# Replacements in a minibinder for a Pseudomonas VOC family protein

The target is a VOC family protein from Pseudomonas.

Target sequence: MHLDHANIVTPDLDRTVRFFTDVLGFTTGPRPDFRVPGYWLYSAGRPVIHLTQATLTLPAGKMSPRIDHIAVRVADLDEWTALLGRLKSHNIEYQLNARNDGNDTQLWVALAAGVTIEIIVANETL

Starting binder sequence: SDDEEEREKAREMIEEALEVLRENGYSEEKVEKAEKVLEKMVEEYGGKLRFQLRFDEDGKVSVSFFFNGAWSSEFRELFKELLEVLR

Co-folded model of the target and the binder:
């Protein structure tokens, strides 16, 4: 069994797609015509992230989360350093978190309301 | 000035962080080590660094840093040192 894909419904499609392409290194590719704006994001030739523009009449500011976040792991210090450089060059604010009992450092980016991406690196790799 | 105000905020953040550590059973030796590391981190960013230490519901200490820039290699080393002190 393996994860086939994740579907992210985002109120900010442009910012979301650019984060995945320009910061995380995914590529856009073929997508069926669903008659809603969106992208399929490819890694290793497979469409593993599906983005769909949230269609709004804005509710009273409340979001019902379906998936709280997606997490991506970075394997080495060079990848981590390059990632931080791209976050800076795109002027993307982020939050670092670590626990005293944990082996990982987490990096959190809020791309839009209800759309959060976690990037993980092992503390041993830092 | 803005620089002086930022340095005061940083000092307050450090004091709050040290109080969290004392309330959660860290020895004074570890508190002093954490203070020195946090002071160096603040100096690295000219007092603009924002961070928080929290005691989570499961009794563990979490650290959060809020960034709008890149790490220096000096910050990375200090971050590692802080994690070791908190272990």
């Amino acid at each position: 069994m393996h994860l086939d894909h994740a579907n992210i419904v985002t109120p900010d499609l442009d910012r979301t797609v650019r984060f995945f392409t320009d910061v995380l290194g995914f590529t856009t590719g073929p997508r069926p015509d669903f008659r809603v704006p969106g992208y399929w994001l490819y890694s290793a030739g497979r469409p593993v992230i599906h983005l769909t523009q949230a269609t709004l009449t804005l509710p009273a500011g409340k979001m019902s989360p379906r998936i709280d976040h997606i997490a991506v792991r970075v394997a080495d210090l060079d990848e981590w350093t390059a990632l931080l450089g791209r976050l800076k060059s795109h002027n993307i604010e982020y939050q670092l978190n670590a626990r005293n009992d944990g082996n990982d450092t987490q990096l959190w980016v809020a791309l839009a309301a209800g759309v959060t991406i976690e990037i993980i690196v092992a503390n041993e790799t830092l | 000035s803005d620089d002086e105000e930022e340095r005061e905020k940083a000092r307050e953040m450090i004091e709050e962080a040290l109080e969290v550590l004392r309330e959660n059973g860290y020895s004074e030796e570890k508190v002093e080590k954490a203070e020195k590391v946090l002071e160096k981190m603040v100096e690295e960013y000219g007092g603009k660094l924002r961070f928080q230490l929290r005691f989570d519901e499961d009794g563990k200490v979490s650290v959060s840093f809020f960034f709008n820039g890149a790490w220096s290699s000096e910050f990375r080393e200090l971050f590692k040192e802080l994690l070791e002190v908190l272990r």

Every structure and binding outcome here comes from prediction, and none from measurement.

## Trial 1: F66S/N68I/L83F

These binder replacements are strongly disfavored by the calculation. Originally, strand residue F66 rests against target Q95, loop residue N68 meets target E93, and helix residue L83 grazes target A98, T105 and N123. Serine gives up an aromatic surface and phenylalanine adds bulk, but the variant cannot be placed reliably, so the cause is unclear.

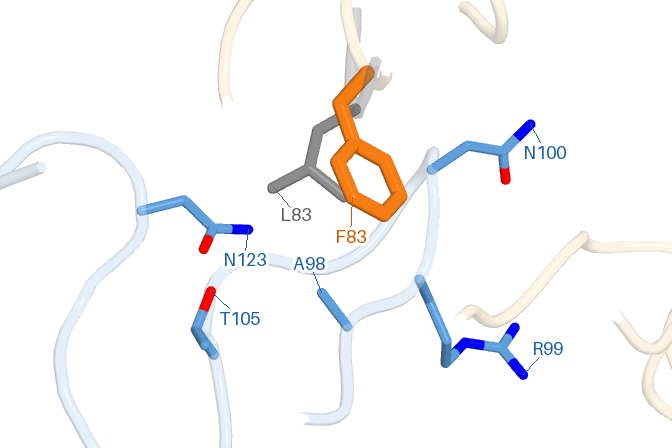
Binder L83F near target A98, N100 and T105, with the old side chain gray, the new one orange and target residues blue. Each close-up shows one of several predicted models, with close polar atoms joined by dashes; a bond that most other predictions lack is treated as absent in the text.

## Trial 2: Y26S/D58N/K80R

The model predicts worse binding than for the starting design. There, binder Y26 hydrogen-bonds to target N100, D58 forms a salt bridge with target R99, and K80 hydrogen-bonds to the backbone of target L126. Serine's shorter reach or asparagine's missing charge could matter, though the new contacts are uncertain.

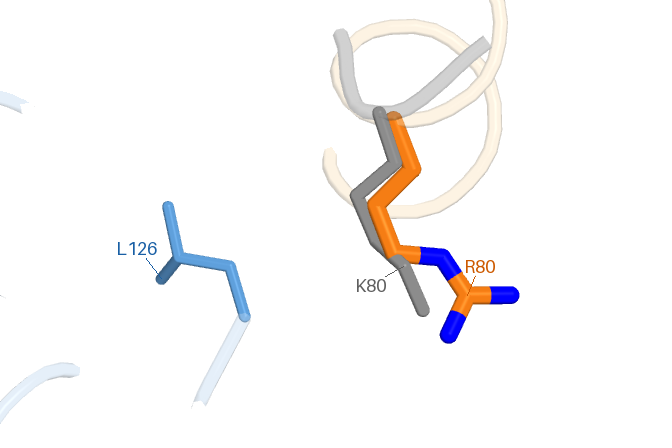
Binder K80R beside target L126.

## Trial 3: F67L/G69F/L86I

Predicted affinity is about unchanged. Binder positions 67 and 69 keep their backbone hydrogen bonds to target Y94, and I86 adds one to target N100, while binder N68 and W71 lose some contact. Gains and losses may cancel, and the starting design stays.

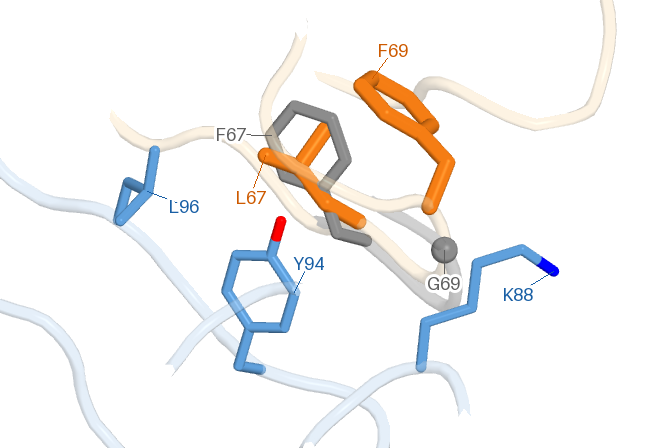
Binder F67L/G69F near target K88, Y94 and L96.

## Trial 4: F66W/F67L/N68E

This combination is expected to enhance affinity. Binder W66 keeps the contact with target Q95 and adds a hydrogen bond, something tryptophan's ring NH allows and phenylalanine's ring does not. Binder L67 preserves the packing against target Y94 and L96, while E68 brings a like charge near target E93. The new bond plausibly helps, though it is not tested alone. All three replacements carry forward.

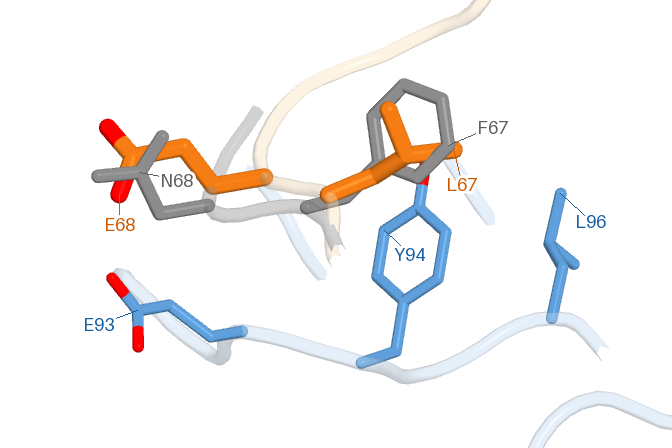
Binder F67L/N68E beside target E93, Y94 and L96.

## Trial 5: R54E/D56S/L83D

By the model, this variant is far less likely to bind than the best design so far, and its placement is unresolved. Binder R54 has no lasting target contact, but its strand neighbor D56 forms a salt bridge with target R99 that serine cannot. Aspartate at binder 83 also puts a charge in a previously hydrophobic spot. Either could be costly.

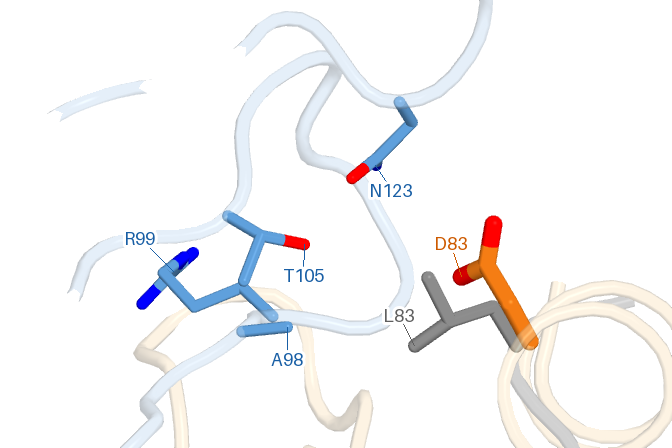
Binder L83D near target A98, R99, T105 and N123, with the variant laid onto the earlier design's pose.

## Trial 6: S64T/F65L

The calculation favors this pair of strand replacements. Binder T64 retains serine's hydrogen bond to target N97 and now touches target Q95. Threonine's extra methyl adds surface, and its branched shape suits a β-strand, which may explain the gain. Binder L65 keeps the backbone pairing with target L96. Both join the best design so far.

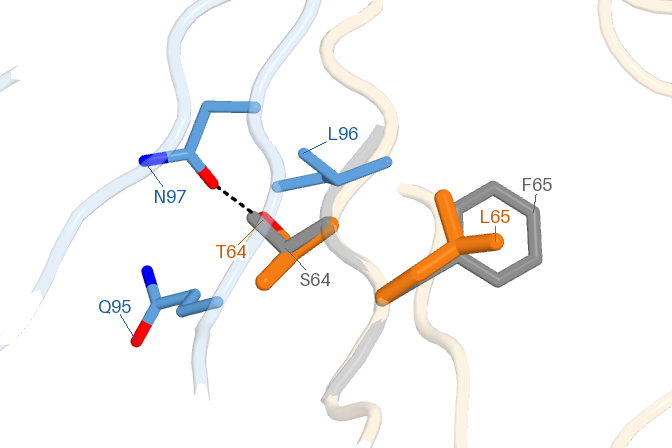
Binder S64T/F65L alongside target Q95, L96 and N97.

## Trial 7: L65V/L67R/R76K

Much worse binding is predicted. Binder L65 and L67 normally pair with the target strand at L96 and Y94, while helix residue R76 lies against target L77 and L126. Arginine at 67 would bring charge to a hydrophobic patch, a possible cause, but the model finds no dependable arrangement.

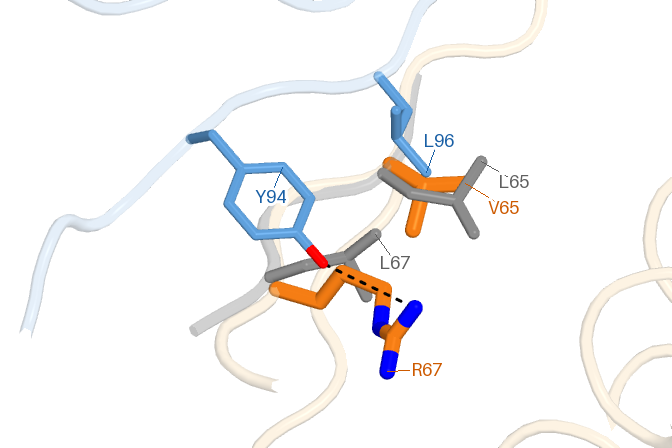
Binder L67R/L65V near target Y94 and L96.

## Trial 8: L65M/L67I/L83M

These replacements are expected to reduce affinity sharply. The strand pairing survives, and binder M83 gains contact with target A98. However, binder A70 leaves target L84, and binder W71 loses the hydrogen bond it makes to target Y94 in the best design so far. Altered side-chain shapes may be unsettling that neighboring loop.

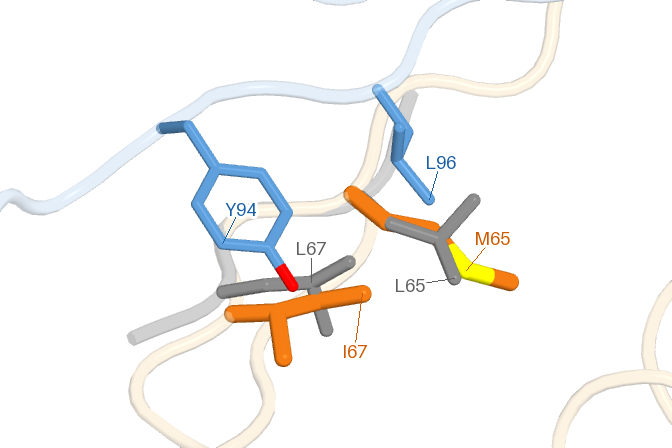
Binder L67I/L65M beside target Y94 and L96.

## Trial 9: K60Y/W71M/V85I

The calculation strongly disfavors this set. Binder W71 lies against target W80, L84 and L96 and hydrogen-bonds to target Y94. The smaller methionine keeps only L84 and L96, and binder W66 also loses its bond to target Q95. Binder Y60 adds contact with target N100, apparently too little to compensate, and position 85 stays outside the interface.

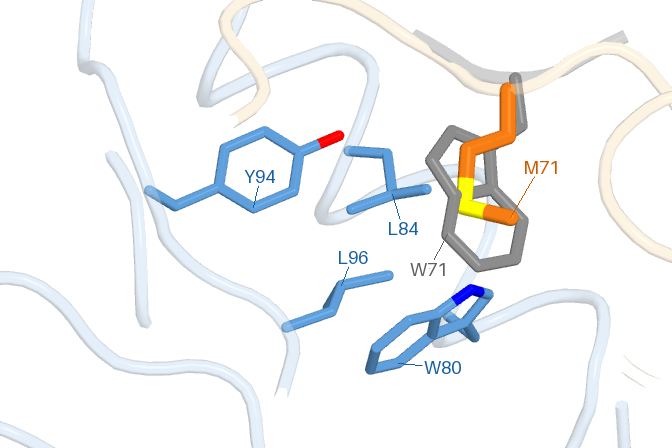
Binder W71M among target W80, L84, Y94 and L96.

## Trial 10: W66D/W71V/R76F

Binding is far less likely, by the model. Binder D66 still hydrogen-bonds to target Q95 but lacks tryptophan's packing, and V71 only brushes target Y94. Binder F76 trades target L77 for L96, while binder F79 and K80 lose interactions with target L126. Removing two broad rings probably costs more than the new contacts return.

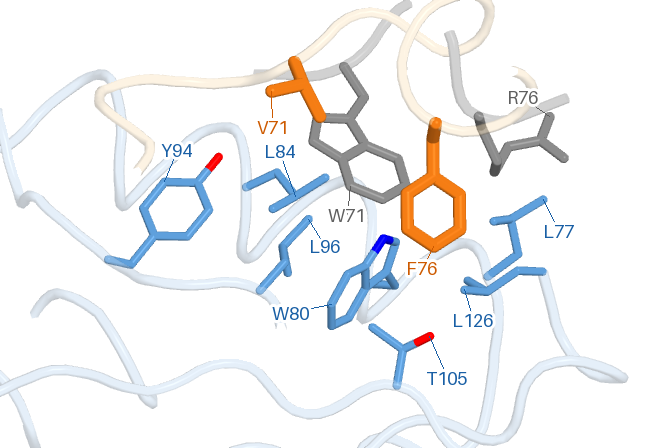
Binder R76F/W71V near target L77, W80, L96 and L126.

## Trial 11: L67F/A70Q/F79L

This variant is predicted to bind much worse, with no trustworthy geometry. Beforehand, binder A70 nestles against target L84, and F79 covers target T105 and L126. Binder F67 fits the starting design, so suspicion leans toward the larger, polar Q70 or the smaller L79.

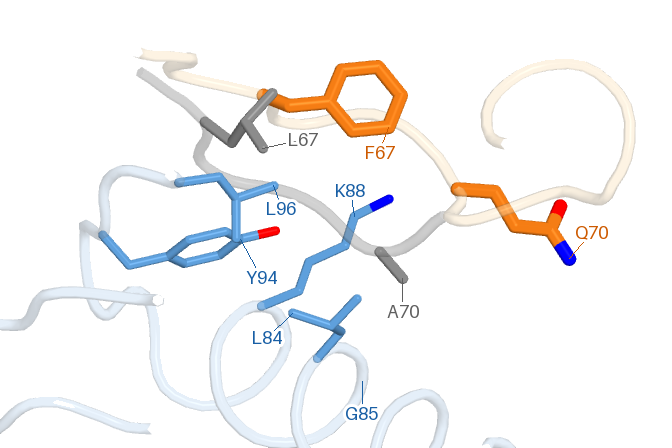
Binder L67F/A70Q near target L84, K88, Y94 and L96.

## Trial 12: S62M/L67M

The calculation sees little difference. On the binder strand, M62 lies along target N97, A98 and R99, where serine makes scant contact. Binder M67 holds target Y94 but loses L96. The changes may offset each other, and neither is kept.

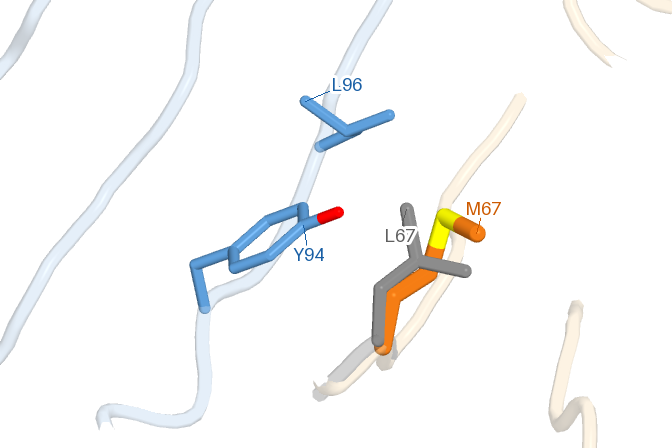
Binder L67M beside target Y94 and L96.

## Trial 13: K60R/L67M/A70G

Reduced affinity is expected. Binder R60 forms a salt bridge with target D101 but also sits near the like-charged target R99. Binder G70, lacking alanine's methyl, largely loses target L84. Since M67 keeps leucine's contacts here, repulsion or a looser loop seems the likelier cause.

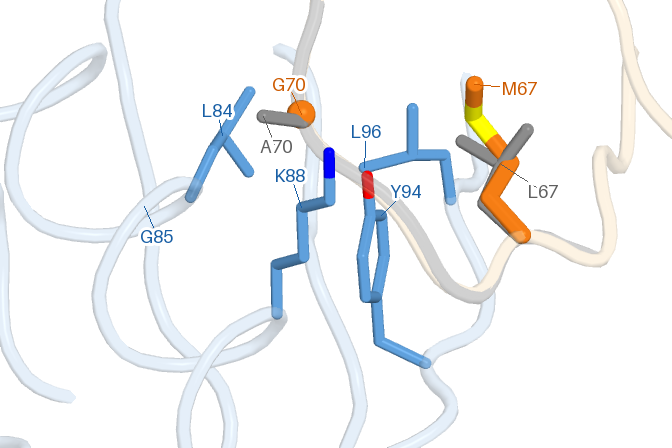
Binder L67M/A70G near target L84, Y94 and L96.

## Trial 14: K60Y/L67M/W71M

The model predicts worse binding. Binder Y60 and M67 retain the previous contacts, and this time M71 reaches target W80 as well as L84 and L96. Its sulfur cannot replace tryptophan's donor, however, and the side-chain position loses its bond to target Y94. As in trial 9, the bond between binder W66 and target Q95 also disappears, suggesting that hydrophobic contact alone is insufficient.

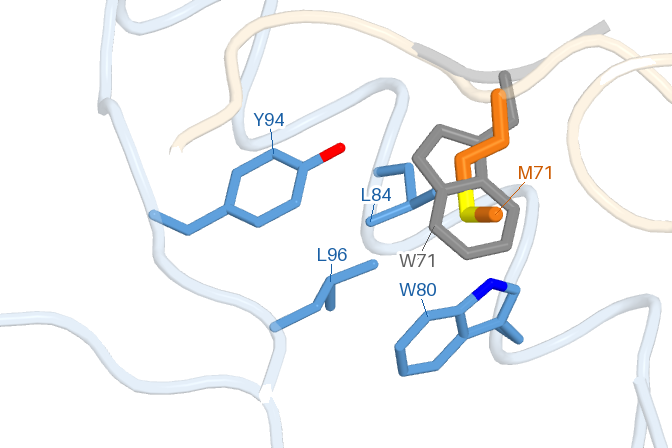
Binder W71M against target W80, L84 and L96, near Y94.

## Trial 15: E35K/K60A/E68N

These replacements are favored by the calculation. Restoring binder N68 removes a negative charge beside target E93, and A60 withdraws a positive side chain from target R99 and D101. Both now make only light contact, and helix position 35 has no stable contact either way. Less repulsion may explain the gain, and all three carry forward.

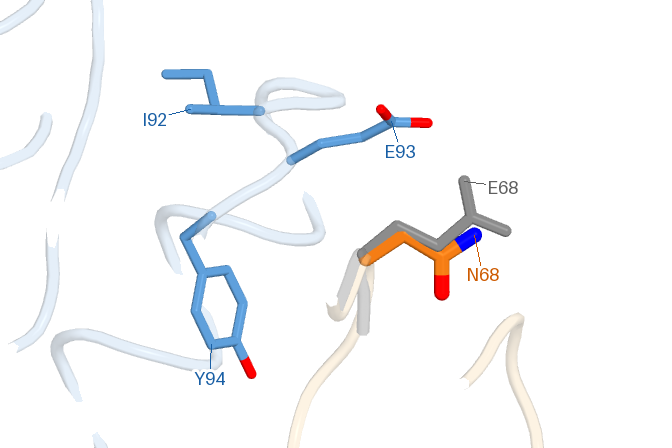
Binder E68N near target I92, E93 and Y94.

## Trial 16: G69W/K80Q/L83V

A large drop in affinity is predicted. Binder W69 adds contact with target K88, Q80 keeps lysine's interactions with target L126, and V83 remains peripheral. The losses lie elsewhere: binder W66 and W71 give up their hydrogen bonds, and F79 leaves target L126, perhaps through a shift in fit.

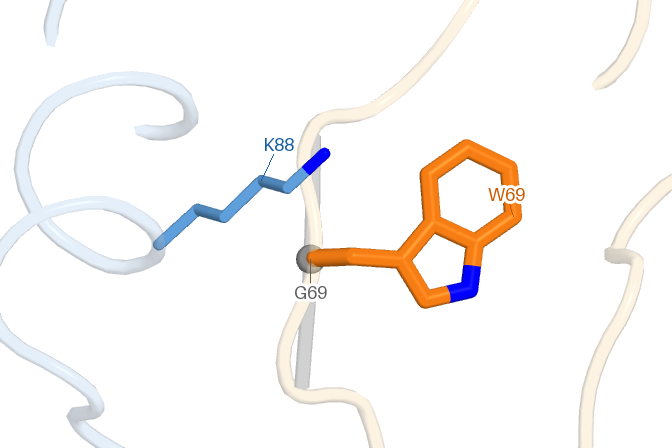
Binder G69W beside target K88.

## Trial 17: Y45W/L67I/L86Q

The model makes this variant much less likely to bind. Binder W45 loses a faint contact with target Y94, and Q86 loses leucine's backbone hydrogen bond to target N100. Binder I67 keeps its contacts but, as in trial 8, binder W71 loses its bond to target Y94. Isoleucine's branching may disturb the loop, though it is never tested alone.

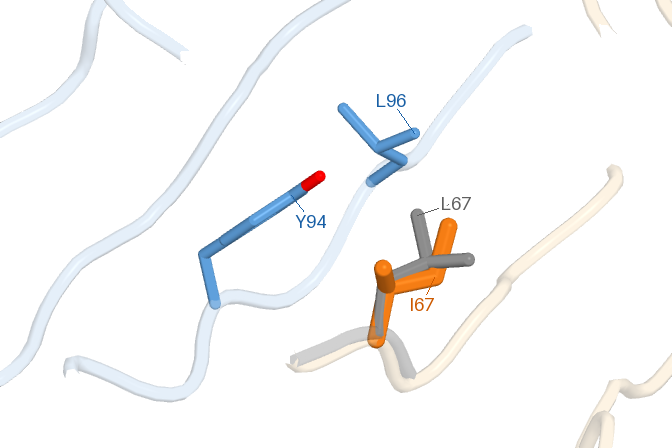
Binder L67I beside target Y94 and L96.

## What this target wants from a binder

The best design overall comes from trial 15. It carries E35K/K60A/S64T/F65L/F66W/F67L and is predicted to bind far better than the start, with a confidently modelled interface.

Final binder sequence: SDDEEEREKAREMIEEALEVLRENGYSEEKVEKAKKVLEKMVEEYGGKLRFQLRFDEDGAVSVTLWLNGAWSSEFRELFKELLEVLR

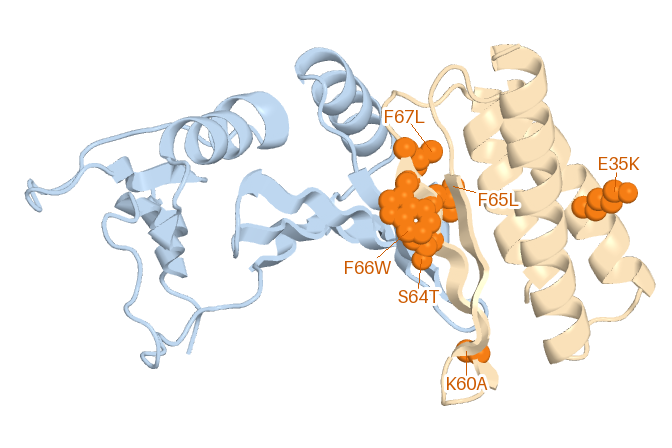
The final complex, with the target pale blue, the binder pale orange and side chains that differ from the start as orange spheres.

The predictions favor a binder strand whose residues 61, 63, 65 and 67 pair with the backbone of target N100, A98, L96 and Y94. Along it, they favor leucine at 65 and 67, a small hydroxyl-bearing threonine at 64, and tryptophan at 66 to cover and hydrogen-bond to target Q95. Binder W71 likewise combines a broad hydrophobic face, against target W80, L84 and L96, with a bond to target Y94.

Around this core, the favored design keeps acidic D56 and D58 at target R99, Y26 and the L86 backbone bonded to target N100, and R76, aromatic F79 and K80 around target L126. Binder positions 60 and 68 appear best small and uncharged.

The predictions disfavor variants that shrink binder W66 or W71, put arginine or isoleucine at 67, remove the acids facing target R99, or replace L83. Because every trial combines replacements, these preferences remain inferences.